# Mutating a minibinder, one side chain at a time

Our target was a UDP-glucose/GDP-mannose dehydrogenase C-terminal domain-containing protein from Alphaproteobacteria.

Target sequence: MPRHVVDELAKALDRRCGKALSRSRILIIGLAYKKNVPDIRESPSLRLIELIEEWGGKAEFHDPHVSEIPTTREHMAIKGRRSIELTEAALKDFDAVVVATDHDAIDYQTIADHALLILDTRNVFGRLGLARDTVVKA

Starting binder: GEEEEEKFNFLARLLKNLLWRVLARGDEEAMRDAYRVIKNLPPKKKRRLVRKAVKSVIKDYKKYLAKQ

Modelled complex:
Amino acid sequence: MPRHVVDELAKALDRRCGKALSRSRILIIGLAYKKNVPDIRESPSLRLIELIEEWGGKAEFHDPHVSEIPTTREHMAIKGRRSIELTEAALKDFDAVVVATDHDAIDYQTIADHALLILDTRNVFGRLGLARDTVVKA
Amino acid sequence: GEEEEEKFNFLARLLKNLLWRVLARGDEEAMRDAYRVIKNLPPKKKRRLVRKAVKSVIKDYKKYLAKQ
């Protein structure tokens, strides 16, 4: 699952933006393993961050329920990283946004309005009527 | 067609985003990327696309400065 998402992300960046994932900054939306909980155990989002960085890209996350990545046995290199605020200014600094966990508290309108490229793994933008030419379903 | 208009609109947003990074962040990689995008634009659409992106980014940048 995470590897497929990263492959689709790399394809979208190349096809839409002419940009290598290895030179890209990616914002992961949702770190928890499922919506509306803070539990990150076995979360695919942690693996997404690792895979993006192994590719040479840069990854950050936003999760309204998880402010910081705790120490885990499987993801030691990324422990202590903090959730960024989801603002217009922050979104403009990213080449793509990947929605991994569709928490209800996330401001999807702001993402739809300001993100350059959105990889939607949950069809949350479709369900909310926020589909744009910037949204790629994965 | 509709597909070409969508592609034009996306390229304008891409260029706007790159120019924003130059103006607001001093991002030299974004400057090189913006040059590359402009250089590769079809000649017939280049002026219109660049004008759209520049107009939009200046509007956003003025709003950004007002909040500082």

Every structure and outcome here was computed, and none came from a binding measurement.

## Glutamate 6 to leucine

Let's begin with glutamate 6 to leucine, which the calculation strongly disfavored relative to the starting binder, our first template. Glu6, in the binder's first helix, had only grazed the target's Asp133. With leucine there, the binder could not be placed on the target with confidence. So faint a contact hardly explained so large an effect, and the template stayed as it was.

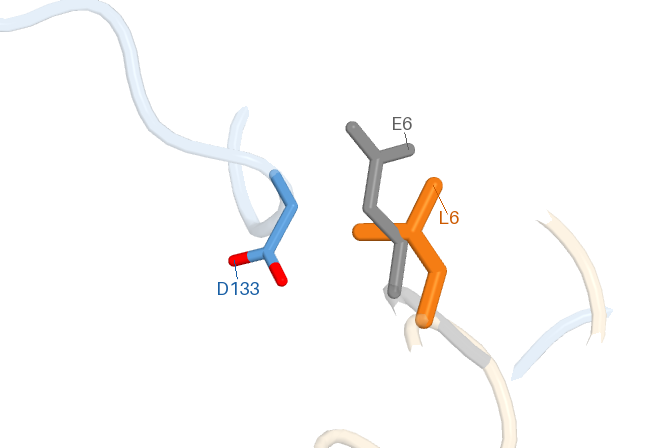
Glutamate 6 to leucine near target Asp133, with the old side chain in gray, the new one in orange and the target in blue. The close-ups each come from a single predicted structure, whose polar contacts are dashed; the description keeps to bonds found in a majority of the models.

## Arginine 13 to methionine

Further along that helix, arginine 13 to methionine was also strongly disfavored. Arg13 had made a hydrogen bond to the backbone of the target's Ala115, whereas the mutant gave no reliable model of the complex. Methionine offered much of arginine's length, but its side chain could not donate a hydrogen bond, so the polar tip may have been what mattered.

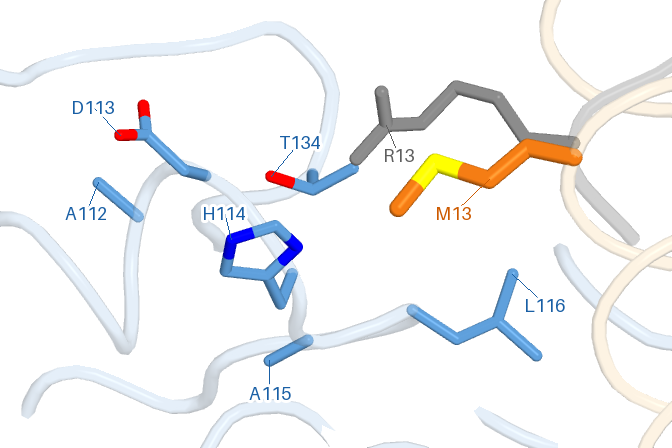
Arginine 13 to methionine, with target residues including Ala115, Leu116 and Thr134.

## Valine 57 to alanine

The calculation favored valine 57 to alanine, and this mutant became the template. Neither side chain, in the binder's third helix, kept up any contact with the target, so we have to look elsewhere. The binder's Trp20 now rested against target Ala89, and its Lys63 formed a salt bridge with target Glu88. Meanwhile, binder Asn17 lost its hydrogen bond to the backbone of target Lys92, and binder Lys16 came near that lysine's like charge. Perhaps the smaller side chain let the helices settle differently.

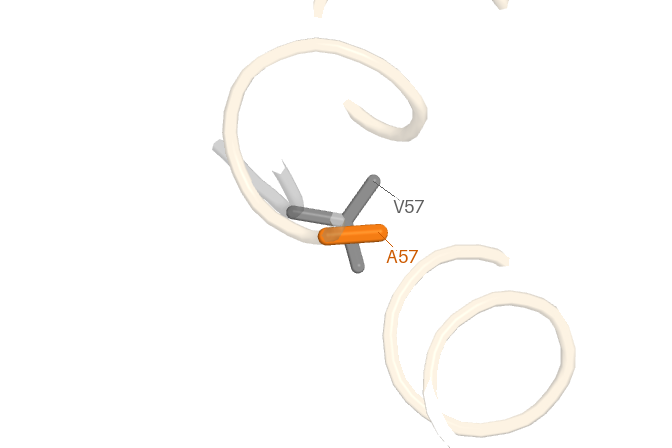
Valine 57 to alanine, with no target residue near enough to be drawn.

## Aspartate 60 to serine

Against the new template, aspartate 60 to serine was strongly disfavored. Asp60, in the third helix, had lain against the target's Lys92 and formed a salt bridge with it. Serine made a hydrogen bond to that lysine, and binder Asn17 regained its bond to the lysine's backbone. Apparently, neutral hydrogen bonds were a poor exchange for a pair of opposite charges.

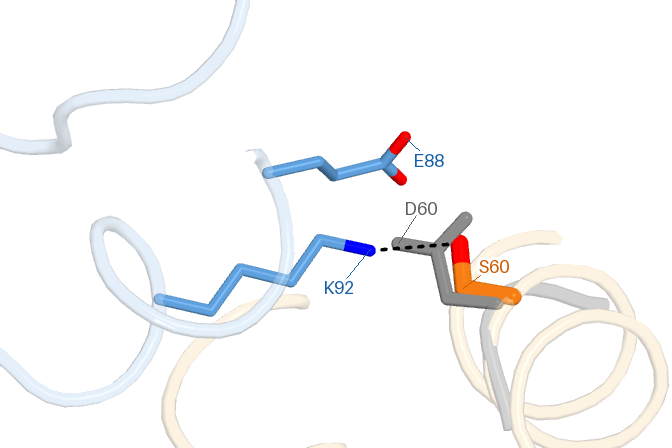
Aspartate 60 to serine beside target Glu88 and Lys92.

## Aspartate 60 to isoleucine

Aspartate 60 to isoleucine was heavily disfavored as well. The template's packing and salt bridge with target Lys92 gave way to a complex too uncertain to interpret. Isoleucine could in principle have lain along the lysine's carbon chain, but it had nothing to offer the charged end, which was probably the trouble.

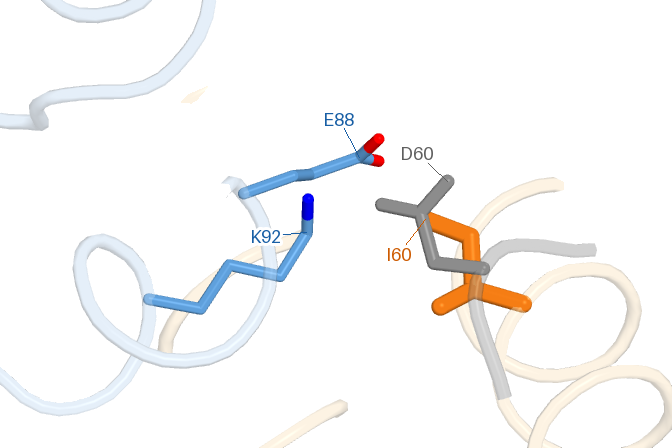
Aspartate 60 to isoleucine, shown with target Glu88 and Lys92.

## Arginine 13 to glycine

Back in the first helix, the calculation strongly disfavored arginine 13 to glycine. In this template, Arg13 had packed against the target's Leu116 and Thr134 and paired with its Asp133. Glycine merely brushed Leu116. Elsewhere, binder Asn17 gained packing against target Lys92, but binder Glu6 approached the like charge of Asp133, and binder Glu29 lost its salt bridge to target Arg23. As with methionine, losing the polar tip was a plausible cause, and glycine may also have loosened the helix.

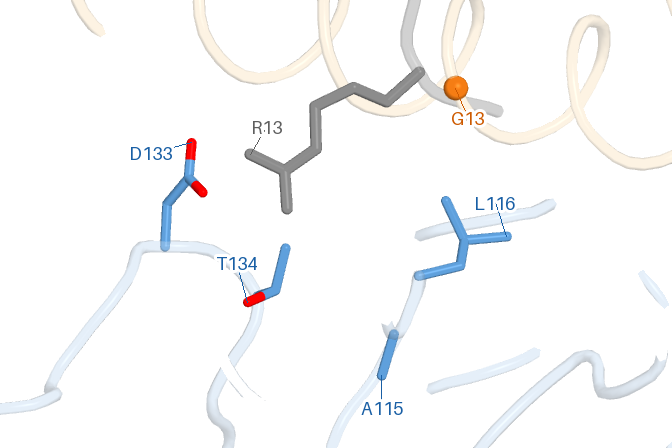
Arginine 13 to glycine among target Ala115, Leu116, Asp133 and Thr134.

## Asparagine 17 to isoleucine

One helical turn along, asparagine 17 to isoleucine was favored, and it joined Ala57 in the template. Asn17 had made only glancing contact with the target's Lys92, His114 and Leu116. Isoleucine settled against both Lys92 and Leu116. Remember that much of a lysine is hydrocarbon: together with the leucine, it probably presented a surface better suited to a nonpolar side chain than to an amide.

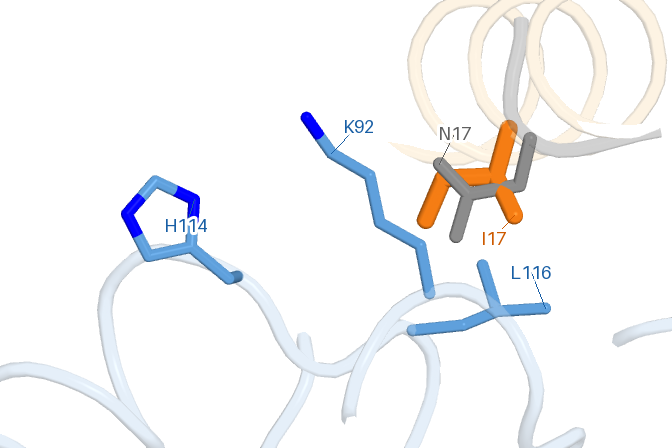
Asparagine 17 to isoleucine, with target Lys92, His114 and Leu116.

## Glutamate 29 to leucine

In the second helix, glutamate 29 to leucine was disfavored by the calculation. Glu29 had formed a salt bridge with the target's Arg23, while leucine found no lasting partner. The binder's Asp33 lost its own bridge to Arg23 too, suggesting that the two acids had held the arginine in place together.

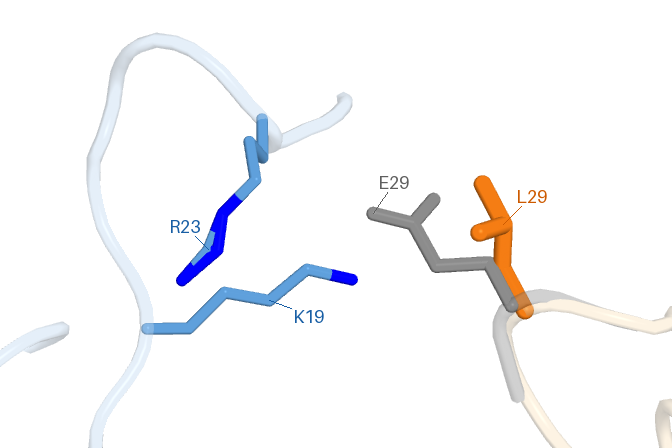
Glutamate 29 to leucine near target Lys19 and Arg23.

## Glutamate 6 to alanine

Glutamate 6 to alanine was neither favored nor disfavored to any clear degree, and the template kept its glutamate. By now Glu6 lay against the target's Asp133, which alanine scarcely reached. That contact between two acids seemed to be worth little. It also suggested that the earlier leucine result owed more to the added leucine than to the missing glutamate, although the templates differed.

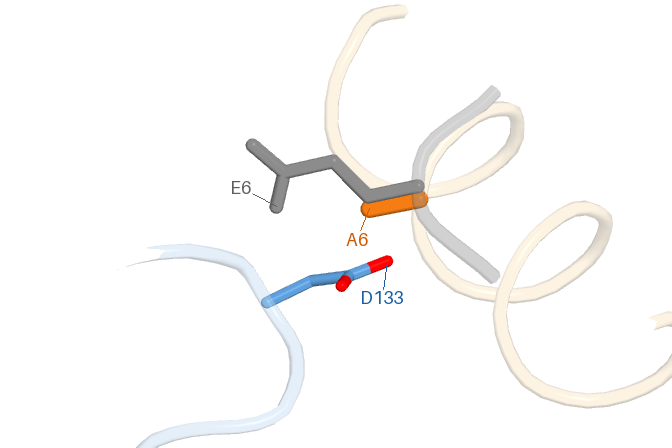
Glutamate 6 to alanine next to target Asp133.

## Aspartate 60 to serine, with Ile17 present

Aspartate 60 to serine came up again, now on the template carrying Ile17, and it was disfavored, though less severely than before. Asp60 had packed and paired with target Lys92 while sitting near the like charge of target Glu88. Serine only skimmed Lys92. Any relief from repulsion by Glu88 apparently fell short of paying for the salt bridge.

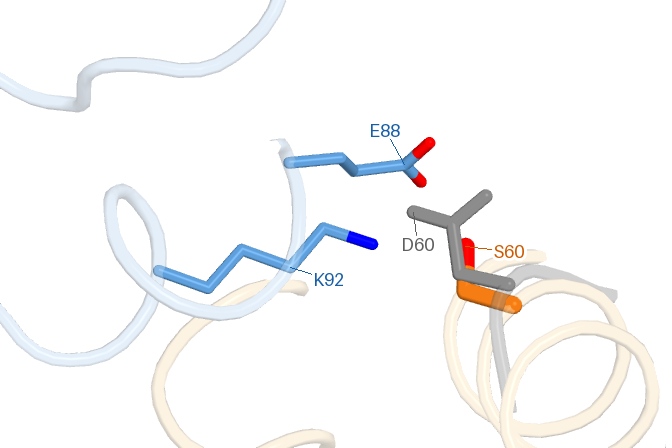
Aspartate 60 to serine in the Ile17 template, with target Glu88 and Lys92.

## Glutamate 6 to phenylalanine

The calculation disfavored glutamate 6 to phenylalanine. For all its size, the ring made less contact with target Asp133 than glutamate had. The binder's Phe10 gained a backbone hydrogen bond to Asp133, but binder Asp33 lost its salt bridges to target Lys19 and Arg23. Taken with leucine and alanine, this suggested that position 6 tolerated a small side chain better than a bulky hydrophobic one.

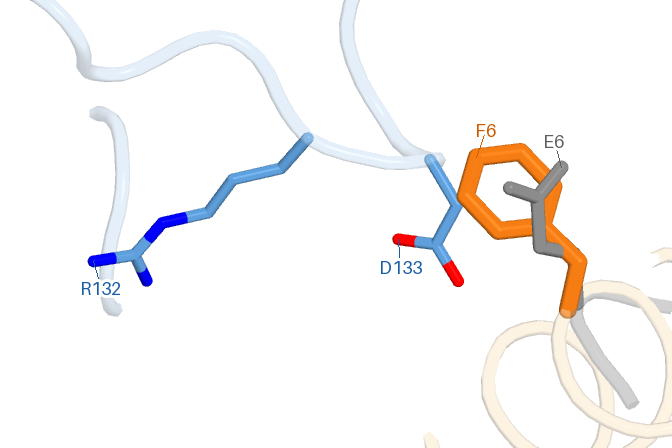
Glutamate 6 to phenylalanine beside target Arg132 and Asp133.

## Lysine 63 to histidine

Lysine 63 to histidine came out about level with the template and was not kept. Lys63, in the third helix, had formed a salt bridge with target Glu88, which histidine hardly touched. The binder's Arg36 also lost a hydrogen bond to the backbone of target Cys17. You might have expected a penalty, but neither interaction appeared essential in this setting.

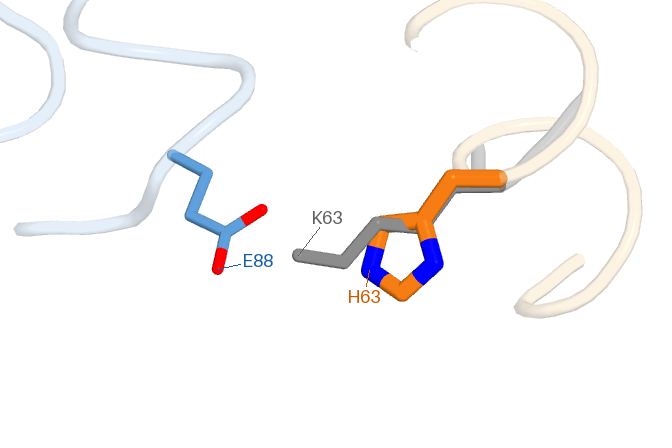
Lysine 63 to histidine near target Glu88.

## Aspartate 33 to glutamine

Changing aspartate 33 to glutamine gave a mutant that the calculation disfavored. From the second helix, Asp33 had bridged to both Lys19 and Arg23 on the target. Glutamine instead made a hydrogen bond to the backbone of target Cys17, while binder Arg36 lost its bond there. In effect, one backbone bond replaced another and the salt bridges disappeared, which likely accounted for the cost.

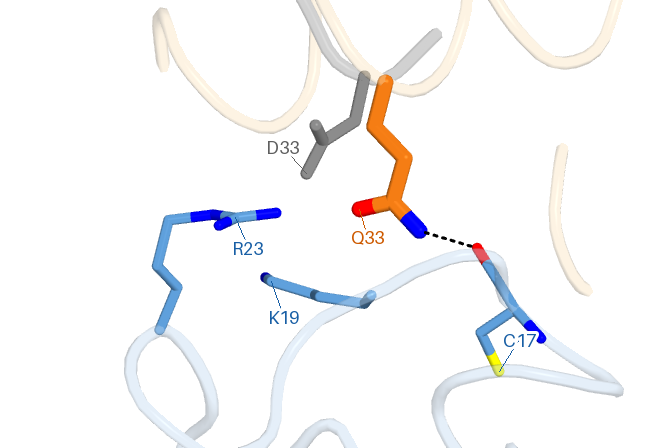
Aspartate 33 to glutamine, with target Cys17, Lys19 and Arg23.

## Aspartate 60 to tyrosine

Aspartate 60 to tyrosine was strongly disfavored. Where aspartate had paired with target Lys92, tyrosine left us without a trustworthy arrangement of the two proteins. The large ring may have been hard to accommodate, but little serine had also been disfavored, so the missing negative charge was the simpler explanation.

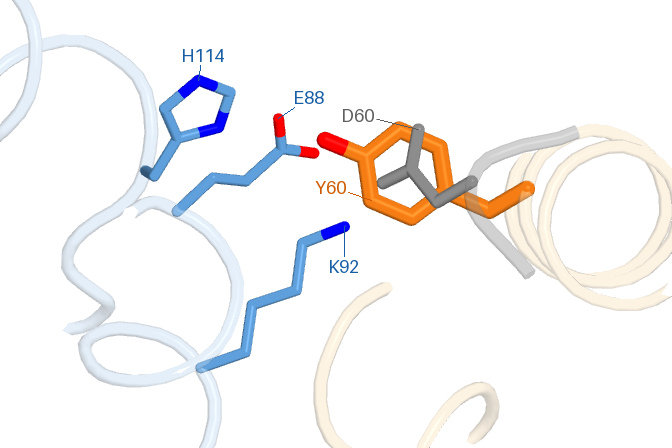
Aspartate 60 to tyrosine among target Glu88, Lys92 and His114.

## Leucine 14 to isoleucine

With leucine 14 to isoleucine, the mutant was heavily disfavored. Leu14, in the first helix, had nestled against the target's Leu116, and after the mutation the binder's position on the target was uncertain. These side chains are isomers, but isoleucine branches closer to the backbone. That shape may have fitted the surface or the helix less well, though there was no dependable structure to show how.

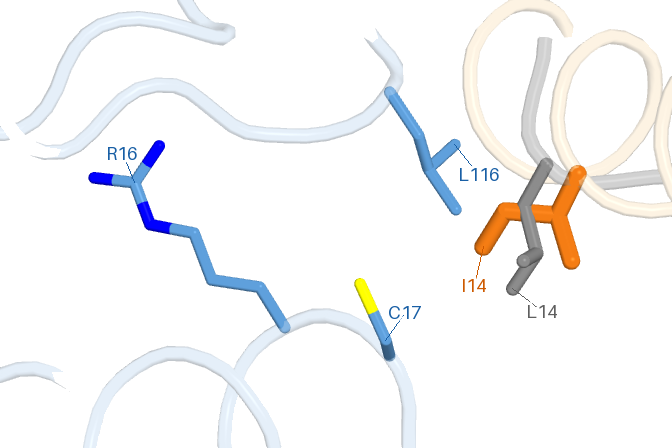
Leucine 14 to isoleucine, shown with target Arg16, Cys17 and Leu116.

## Arginine 25 to alanine

The calculation strongly disfavored arginine 25 to alanine. Arg25, toward the end of the first helix, had formed a salt bridge with the target's Asp93. Alanine, short and uncharged, made no sustained contact. Because no other contacts were gained or lost, that salt bridge looked like an important anchor.

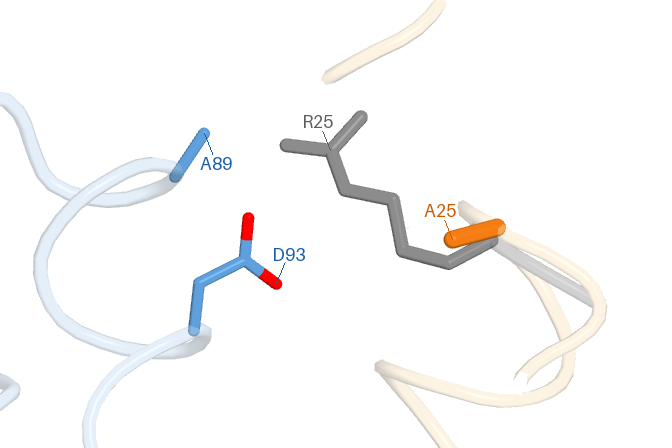
Arginine 25 to alanine near target Ala89 and Asp93.

## Arginine 25 to tryptophan

Arginine 25 to tryptophan was likewise disfavored by a wide margin. Tryptophan had no charge with which to replace the bridge to target Asp93, and no convincing complex emerged. Neither a small neutral side chain nor a large one had served here, which pointed to the positive charge.

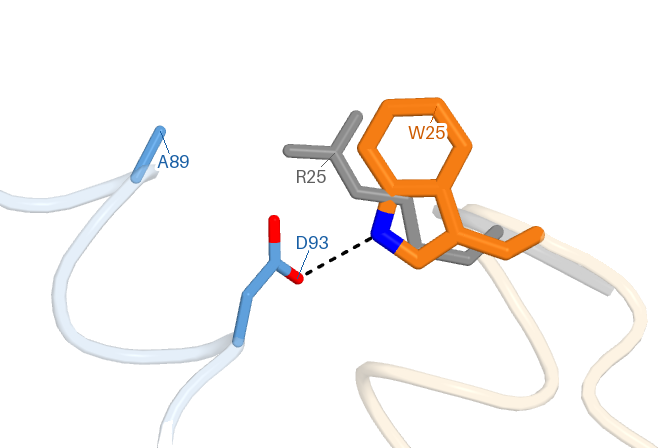
Arginine 25 to tryptophan beside target Ala89 and Asp93.

## Lysine 63 to arginine

Lysine 63 to arginine was favored by the calculation and entered the template. Arginine preserved the salt bridge with target Glu88, although it also came near the positive charge of target Lys92. Its broad guanidinium group may have met the glutamate with better geometry. Still, histidine had given up that bridge at no clear cost, so the contacts did not fully explain the gain.

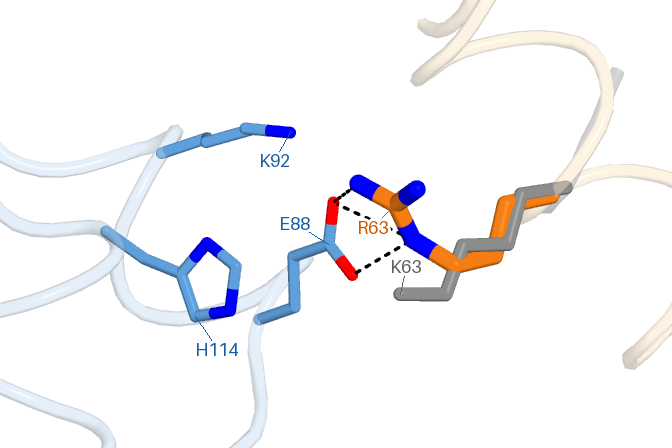
Lysine 63 to arginine, with target Glu88, Lys92 and His114.

## Aspartate 60 to asparagine

On that template, aspartate 60 to asparagine was strongly disfavored. The packing and salt bridge with target Lys92 dwindled to a light touch. Binder Ile17 also lost its packing against that lysine, and binder Lys16 was no longer near it. Asparagine kept nearly the shape of aspartate without the charge, so the acid may have both attracted Lys92 and positioned it for Ile17.

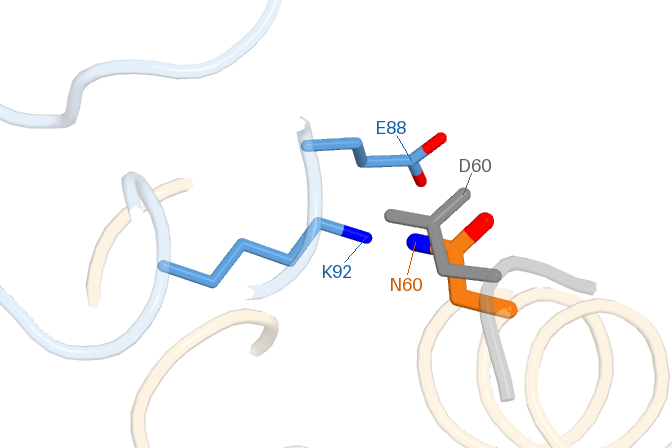
Aspartate 60 to asparagine next to target Glu88 and Lys92.

## The resulting binder and what this target wanted

The best design combined valine 57 to alanine, asparagine 17 to isoleucine and lysine 63 to arginine. The calculation strongly favored it over the starting binder, and its interface was predicted with confidence.

Final binder: GEEEEEKFNFLARLLKILLWRVLARGDEEAMRDAYRVIKNLPPKKKRRLVRKAVKSAIKDYKRYLAKQ

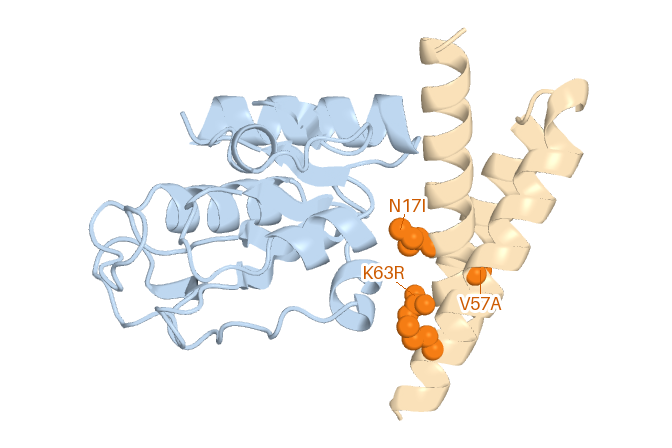
The whole final complex, with the target in pale blue, the binder in pale orange and the mutated side chains Ile17, Ala57 and Arg63 as orange spheres.

So what did the predictions favor? First, a hydrophobic face on the binder's first helix. Phe10, Leu14 and Ile17 gathered around target Leu116, while binder Ile17 and Trp20 lay against target Lys92. Shape seemed to count, with leucine preferred to isoleucine at position 14, and isoleucine to asparagine at 17. The binder's Arg21 bonded to the backbone of target Lys92 and Phe94 and paired with target Asp95. Phe10, Trp20 and Arg21 were never mutated, so their importance rested on modelled contacts alone.

Second, the predictions favored complementary charges around that face. The clearest cases were aspartate at 60 for target Lys92 and arginine at 25 for target Asp93. Acids were also preferred at 29 and 33, facing the target's Lys19 and Arg23 patch, as were arginine at 13, beside target Leu116 and Thr134, and arginine at 63, opposite target Glu88. Away from direct contact, alanine was preferred to valine at 57.

As for what to avoid, the predictions argued against bulky hydrophobic residues at position 6, against stripping Arg13 of its polar tip, and against neutral replacements at 25, 29, 33 or 60, even one as close in shape as asparagine is to aspartate.